Biochemist: What is the target, and where does the binder sit on it?

Structural biologist: It is MCUb, a regulatory subunit of the mitochondrial calcium uniporter, from therian mammals. The binder, a nanobody, covers a short, largely hydrophobic helix and nearby loops. All structures and binding effects here are computed by a model, not measured.

Biochemist: The target sequence is: QVLCVKLCESLKCYQAHLYSTVAPPDEVTVSYRHGLPLITLTLPSRNERCQFVVKPMLSTVGSFLQDVQNEDKGVKNAAIFTADGSEIATSTLMGFLLMNDFKLVINKITYDVQCP

The starting nanobody is: EVQLVESGGGLVQPGGSLRLSCAASGRTDNINSMAWFRQAPGQEREFVAGISLSNGRELYADSVRGRFTNSRDNSKNTLYLQMNSLRAEDTAVYYCAAIVMVRDRRTGTVEFLGYWGQGTLVTVSS

Computed backbone of the complex, before any changes:
């Protein structure tokens, strides 16, 4: 379910892309591959870009945030807010969230995420 | 509560076209987004196409971009999906979803809740 850039695709494509000397943008993006949403973000303790595969009708905001925390112990606080600043309930299905712009907050840093 | 009725599914040959309809009724004034999802046997339900009613943005899965087109008729609360250049891999049950944003007045927390139609079967086969 979680694919860091070092584990591109189902753990088959390991690490090759992140040898770029140009630092990746510190942004959170949503993309789609074969109908599955992918959320890409930089893990704060690892300085690695990771792609989280989201199952839109199974993953909730809560389970996605837990997956992020599981990948990086340095994620101490994480939450998702509407673009206008209201906290989104952790029971919300990710497939519904991802039709909208939103804010992802990790360790008090806010990322504005635009739906593609 | 929102009720959704899909129609327009059927059997079609590869390269053919179909137009799906999703009529929404009930408390439709708070719908945030409408979308099409599909589910083939043995697979998870996947996003196909959607439209945000708050800002008008249209979204398409990569697998359907250029072949499928959303449209809507606000006077009838109806979402359409025009499907062209159909392929065998497009065979699935297609579901319409209406996403409603609900705010908890005590906490200010927002939840997105989905209403689903019954699904309409699209079969692409020679």
């Amino acid at each position: 379910q979680v694919l860091c850039v070092k584990l591109c695709e189902s753990l088959k494509c390991y690490q090759a892309h992140l040898y770029s000397t140009v630092a990746p943008p510190d942004e959170v993006t949503v993309s789609y591959r074969h109908g599955l949403p992918l959320i890409t973000l930089t893990l704060p303790s690892r300085n690695e870009r990771c792609q989280f595969v989201v199952k839109p009708m199974l993953s909730t905001v809560g389970s996605f945030l837990q997956d992020v925390q599981n990948e990086d112990k340095g994620v101490k606080n994480a939450a998702i807010f509407t673009a206008d600043g209201s906290e989104i309930a952790t029971s919300t299905l990710m497939g519904f969230l991802l039709m909208n712009d939103f804010k992802l907050v990790i360790n008090k840093i806010t990322y504005d995420v635009q739906c593609p | 509560e929102v009720q959704l009725v899909e129609s327009g599914g059927g059997l079609v040959q590869p390269g053919g076209s179909l137009r799906l309809s999703c009529a929404a009724s009930g408390r439709t004034d708070n719908i945030n987004s409408m979308a099409w999802f599909r589910q083939a046997p043995g697979q998870e339900r996947e996003f196909v196409a959607g439209i945000s009613l708050s800002n008008g943005r249209e979204l398409y899965a990569d697998s359907v971009r250029g072949r499928f087109t959303n449209s809507r008729d606000n006077s009838k609360n109806t979402l359409y999906l025009q499907m062209n250049s159909l392929r065998a891999e497009d065979t699935a049950v297609y579901y319409c979803a209406a996403i409603v944003m609900v705010r908890d007045r005590r906490t200010g927390t927002v939840e997105f809740l989905g209403y689903w139609g019954q699904g309409t079967l699209v079969t692409v086969s020679s």

Numbering is sequential along each chain rather than by an antibody scheme. Each step makes substitutions in the parent sequence, the best binder so far. Is it true that Ser52→Gly would leave binding unaffected?

Structural biologist: Yes, predicted binding is essentially unaffected, so the parent stays. In CDR2, either residue only grazes the target's Met99. Elsewhere, binder Glu44 loses its salt bridge to target Lys55, while binder Asp62 gains a hydrogen bond to target Gly35.

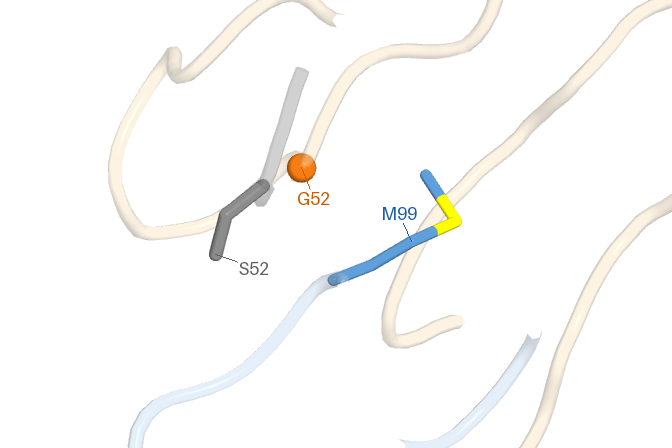
Ser52→Gly near target Met99, with the old side chain gray, the new one orange and target residues blue. In every panel, a dashed line is a polar contact in that particular model; a bond that most other predictions lack is treated as absent in the text.

Biochemist: Do Ser33→Leu, Arg103→Lys and Val110→Ala together hurt binding?

Structural biologist: Yes, they hurt predicted binding and are dropped. In CDR1, Leu33 touches target Met99 as serine does. In CDR3, Lys103 trades a hydrogen bond with target Ser86 for a salt bridge with Asp84. Ala110 keeps its backbone hydrogen bonds to target Glu87 and Ala89 but loses valine's contact with Thr82. No single substitution can be blamed.

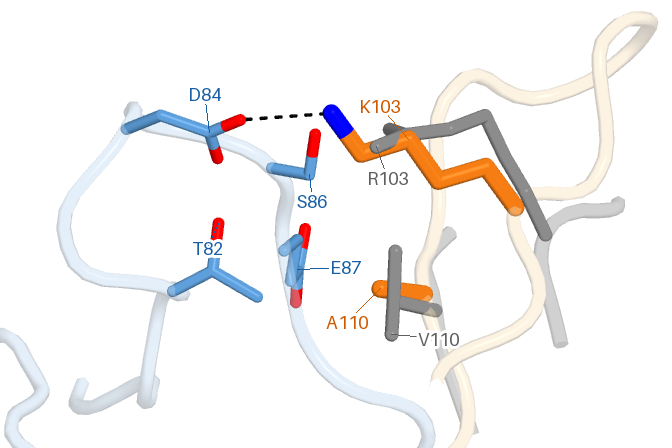
Val110→Ala and Arg103→Lys beside target Thr82, Asp84, Ser86 and Glu87.

Biochemist: Does the variant with Ile99→Phe and Val110→Ala enhance binding?

Structural biologist: No, it reduces modelled binding and is set aside. Phe99, in CDR3, meets target Phe96 and Met99 as isoleucine does. Ala110 again lets go of target Thr82, and neighboring Glu111 loses its hold on target Ala89 and Ser91. A looser fit along that loop may be responsible.

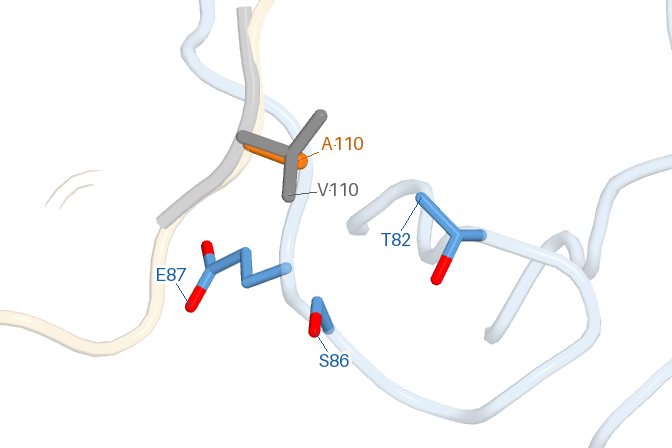
Val110→Ala with target Thr82, Ser86 and Glu87.

Biochemist: Does Arg103→Asn cost us anything?

Structural biologist: No cost; predicted binding holds, and the parent stays. Arginine hydrogen-bonds to target Ser86, whereas the shorter asparagine finds no lasting partner. That bond seems dispensable, perhaps because water can replace it.

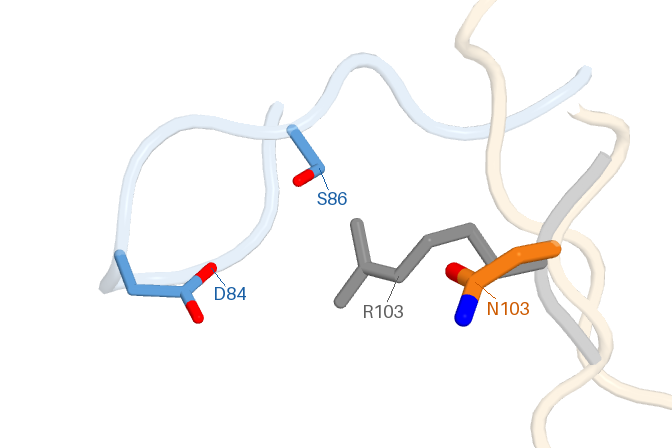
Arg103→Asn near target Asp84 and Ser86.

Biochemist: Does Val110→Ala with Glu111→Asp help or hurt?

Structural biologist: Neither, by prediction, so we keep the parent. Ala110 retains the backbone pairing without reaching target Thr82. Asp111 still lies against target Ala89 and Thr92, its hydrogen bond moving from Ser91 to Thr92. So alanine at 110 is not always costly, and the shorter acid can serve this hydroxyl-bearing loop.

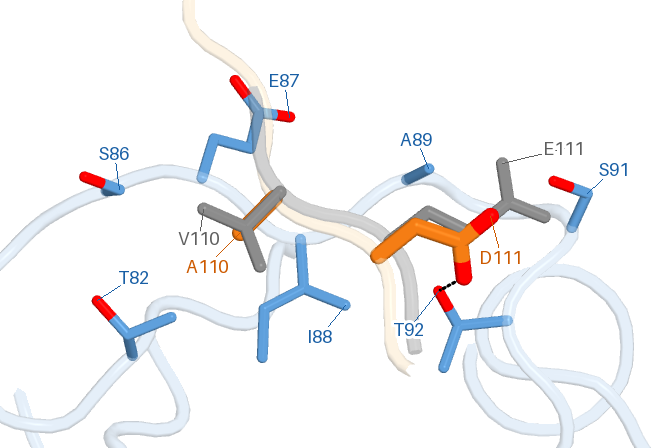
Val110→Ala and Glu111→Asp along target Thr82, Glu87, Ala89, Ser91 and Thr92.

Biochemist: Explain whether Val110→Trp, Glu111→Thr and Leu113→Lys gain or lose affinity against the parent.

Structural biologist: They lose a great deal of predicted affinity and are discarded. Trp110 preserves the backbone pairing but rests on target Ser86 instead of Thr82. Thr111 hydrogen-bonds to target Thr92 but gives up glutamate's packing and its bond to Ser91. Lys113, like leucine, only skims target Phe96. Added bulk, the missing acid or a charge near that ring could each contribute.

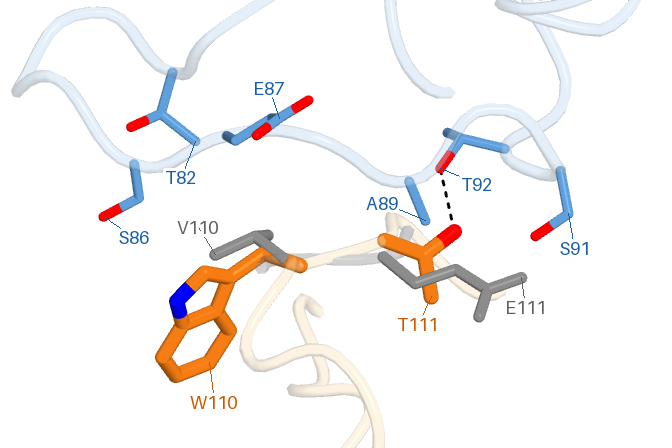
Val110→Trp and Glu111→Thr with target Thr82, Ser86, Ala89, Ser91 and Thr92.

Biochemist: Is it true that Ile51→Arg, Thr109→Val and Gly114→Ala would leave binding unaffected?

Structural biologist: Yes, computed binding hardly moves, and the parent stands. Arg51, in CDR2, loses isoleucine's faint touch on target Met99. In CDR3, Val109 contacts target Glu87 and Ala89 where threonine contacts Ile88 and Ala89, and Ala114's methyl reaches target Phe96. Threonine's hydroxyl appears unnecessary.

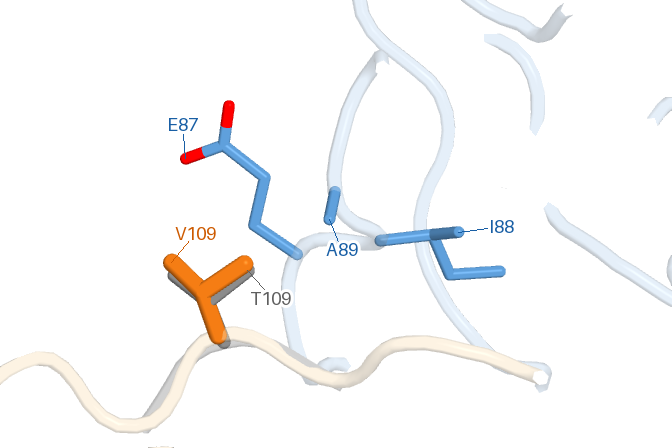
Thr109→Val beside target Glu87, Ile88 and Ala89.

Biochemist: Do Met101→Leu, Glu111→Asp and Leu113→Phe hurt binding?

Structural biologist: No, they help predicted binding, and all three enter the parent sequence. Leu101 and Phe113, both in CDR3, make no steady target contact, where their predecessors brush target Thr82 and Phe96, respectively. Asp111 hydrogen-bonds to target Thr92 instead of Ser91 and loses glutamate's packing. These contacts don't explain the gain; an effect on CDR3's own shape is one possibility.

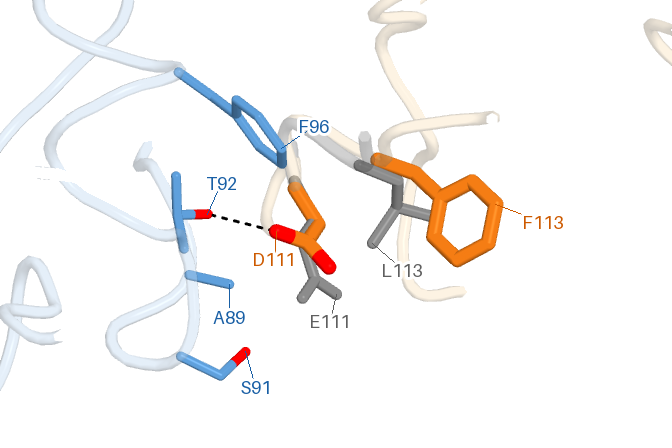
Glu111→Asp and Leu113→Phe near target Ala89, Ser91, Thr92 and Phe96.

Biochemist: Does the variant with Ile51→Leu, Ile99→Phe and Phe112→Leu enhance binding?

Structural biologist: No, it sharply reduces predicted binding and is rejected. The model cannot place it reliably, so only the parent's contacts guide us. Ile51 is peripheral, Ile99 touches target Phe96 and Met99, and Phe112, in CDR3, nestles among target Ile88, Thr92, Phe96, Leu97 and Asn100. Leucine may underfill that space, though this step doesn't isolate it.

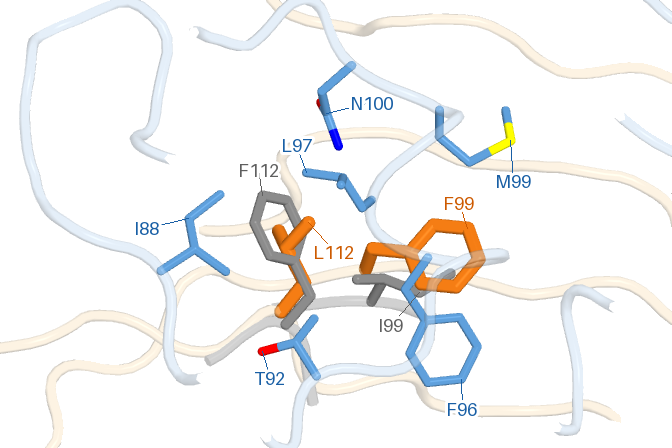
Phe112→Leu and Ile99→Phe with target Ile88, Thr92, Phe96, Leu97, Met99 and Asn100.

Biochemist: Does Ser52→Gly with Ile99→Phe cost us anything?

Structural biologist: No, the pair gains predicted binding and is carried forward. The binder shifts on the target. Phe99 rests on target Phe96 without isoleucine's contact to Met99, Gly52 comes just within reach of Met99, and binder Arg57 settles against target Met99 and Pro116. Glycine may leave room for a pose that favors ring-to-ring packing, but neither substitution is tested alone in this parent.

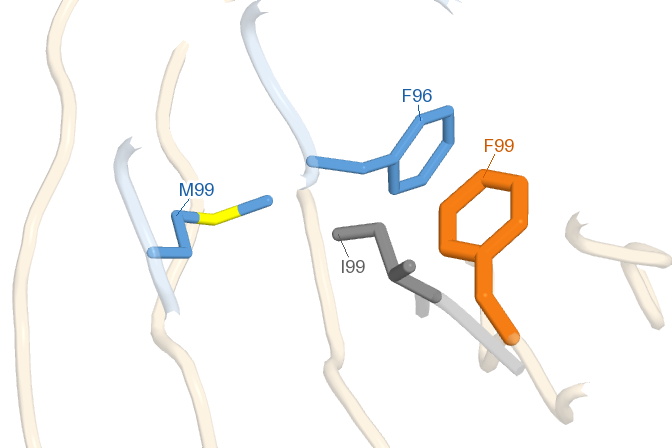
Ile99→Phe beside target Phe96 and Met99.

Biochemist: Does Glu58→Thr with Thr109→Ile help or hurt?

Structural biologist: Neither; modelled binding is about level, so the parent is retained. Glu58, in CDR2, scarcely reaches target Tyr32, and threonine has no stable contact. Ile109 lies on target Glu87 and Ala89 just as Thr109 does, so its extra hydrophobic bulk apparently finds little use.

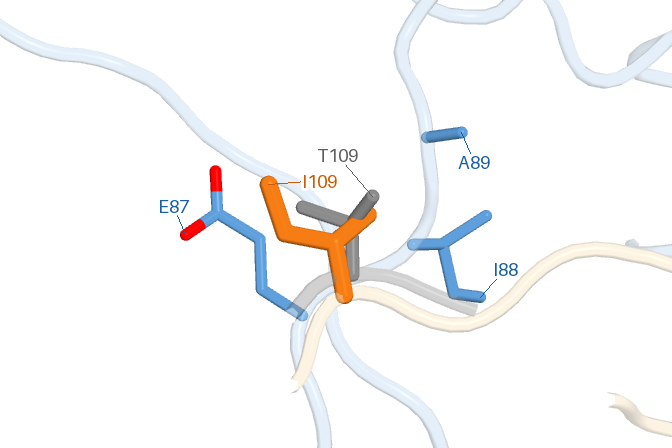
Thr109→Ile against target Glu87, Ile88 and Ala89.

Biochemist: Explain whether Gly52→Val with Phe99→Tyr gains or loses affinity.

Structural biologist: Predicted affinity falls steeply, with no trustworthy pose, and the pair is dropped. In the parent, Gly52 lies close to target Met99, and Phe99 sits on target Phe96. Valine might crowd the first spot, or tyrosine might bury a hydroxyl without a partner at the second.

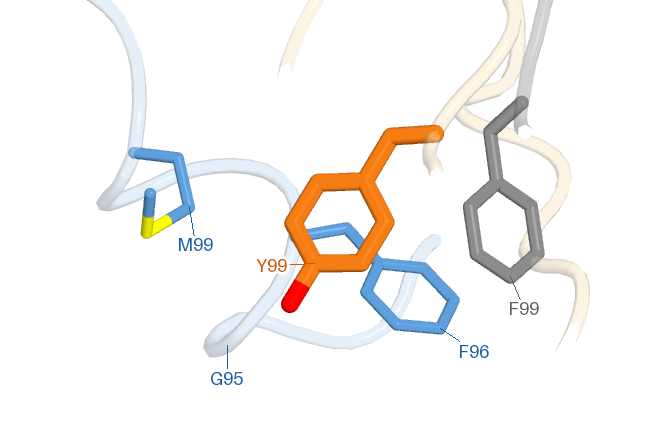
Phe99→Tyr with target Gly95, Phe96 and Met99.

Biochemist: Is it true that Ser33→Leu alone would leave binding unaffected?

Structural biologist: No, predicted binding rises, and Leu33 joins the parent. Serine only grazes target Phe96 and Met99, while leucine packs against both, plausibly shielding more of the hydrophobic helix from water. Binder Arg65 also gains a hydrogen bond to the backbone of target His34. The earlier loss involving Leu33 came with other substitutions and a different parent.

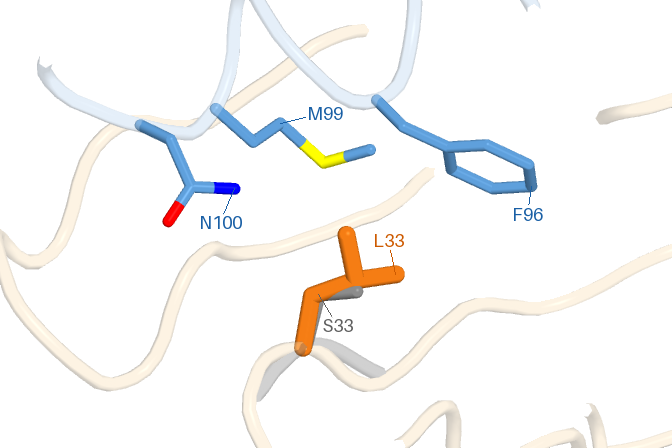
Ser33→Leu near target Phe96, Met99 and Asn100.

Biochemist: Do Phe99→Leu and Asp111→Ala hurt binding?

Structural biologist: Yes, they hurt predicted binding badly and are not kept. No dependable pose emerges. In the parent, Phe99 contacts target Phe96, while Asp111 lies on target Ala89 and hydrogen-bonds to Ser91 and Thr92. Leucine lacks the ring and alanine cannot make those side-chain bonds, so either loss could matter.

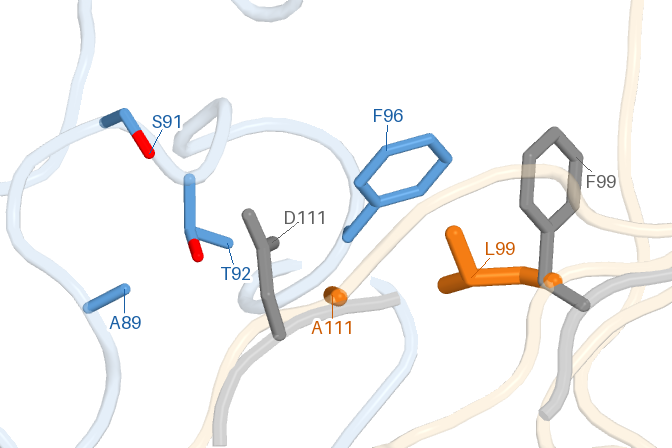
Asp111→Ala and Phe99→Leu, laid onto the parent's pose, with target Ala89, Ser91, Thr92 and Phe96.

Biochemist: Does the variant with Leu59→Arg, Phe99→Gly and Phe112→Trp enhance binding?

Structural biologist: No, computed binding is greatly reduced, the placement is uncertain, and the parent stays. Leu59, in CDR2, normally fits against target Pro56, Gly95 and Met99, a nonpolar spot that probably suits arginine poorly. Glycine removes the ring facing target Phe96, and tryptophan may be too large for Phe112's place against target Thr92 and Phe96. Their effects can't be separated.

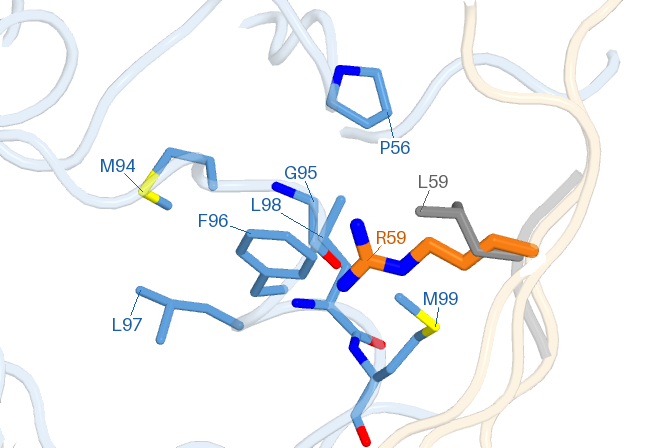
Leu59→Arg, laid onto the parent's pose, with target Pro56, Gly95, Leu98 and Met99.

Biochemist: Do Asn32→Asp, Gly50→Asp and Asn55→Ser cost us anything?

Structural biologist: Yes, much of the predicted binding is lost, along with any reliable pose, so they are discarded. In the parent, CDR1's Asn32 hydrogen-bonds to target Asn100, CDR2's Asn55 does so to target Asp101, and Gly50 just touches target Met99. Serine may fall short of its partner, and the new acids could be repelled by Asp101 or buried beside the methionine.

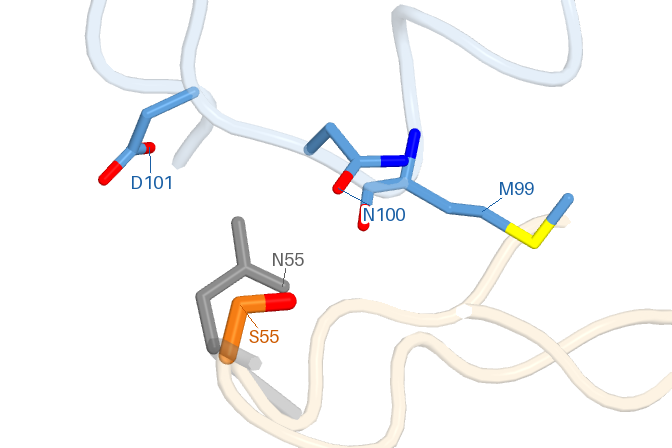
Asn55→Ser, laid onto the parent's pose, with target Met99, Asn100 and Asp101.

Biochemist: Does Phe112→Tyr help or hurt?

Structural biologist: Neither, in the prediction, so Phe112 stays. Tyrosine keeps the packing on target Thr92 and Phe96 and adds a hydrogen bond to Asn100. That bond may only repay the cost of taking the hydroxyl out of water.

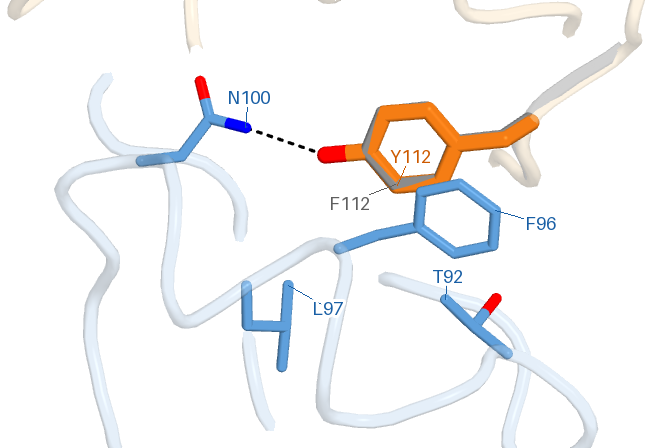
Phe112→Tyr with target Thr92, Phe96, Leu97 and Asn100.

Biochemist: Which design comes out best overall?

Structural biologist: The one carrying Ser33→Leu, Ser52→Gly, Ile99→Phe, Met101→Leu, Glu111→Asp and Leu113→Phe. Its predicted binding is far better than the start's, and its interface is modelled with confidence.

Its sequence is: EVQLVESGGGLVQPGGSLRLSCAASGRTDNINLMAWFRQAPGQEREFVAGIGLSNGRELYADSVRGRFTNSRDNSKNTLYLQMNSLRAEDTAVYYCAAFVLVRDRRTGTVDFFGYWGQGTLVTVSS

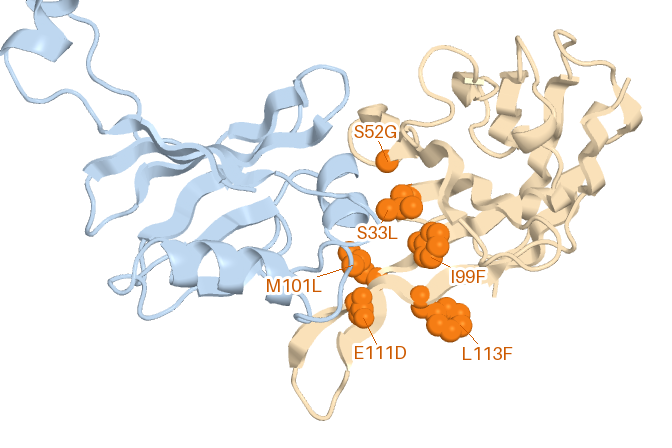
The whole final complex, with the target pale blue, the binder pale orange and side chains that differ from the start as orange spheres.

Biochemist: So what does this target want from a binder?

Structural biologist: The predictions favor hydrophobic cover for the target's helix around Phe96 and Met99. The binder supplies it with leucines at 33 and 59, phenylalanine at 99 and phenylalanine or tyrosine at 112. Leu33 is the only gain traced to a single substitution, while Phe99 helps in company with Gly52.

Along the target's loop from Glu87 to Thr92, they favor backbone pairing through binder Val110 and an acid at 111 to accept hydrogen bonds from Ser91 and Thr92. At the helix's end, binder Asn32 and Asn55 provide neutral polar partners for target Asn100 and Asp101. Binder positions 103 and 109 appear tolerant.

The changes to avoid are inferred from combinations, so each is less certain. In the binder, be wary of bulk at 52 or 110, leucine or tryptophan at 112, losing the acid at 111, replacing Phe99 once Gly52 is present, and putting charge at 32, 50 or 59, beside the target's helix.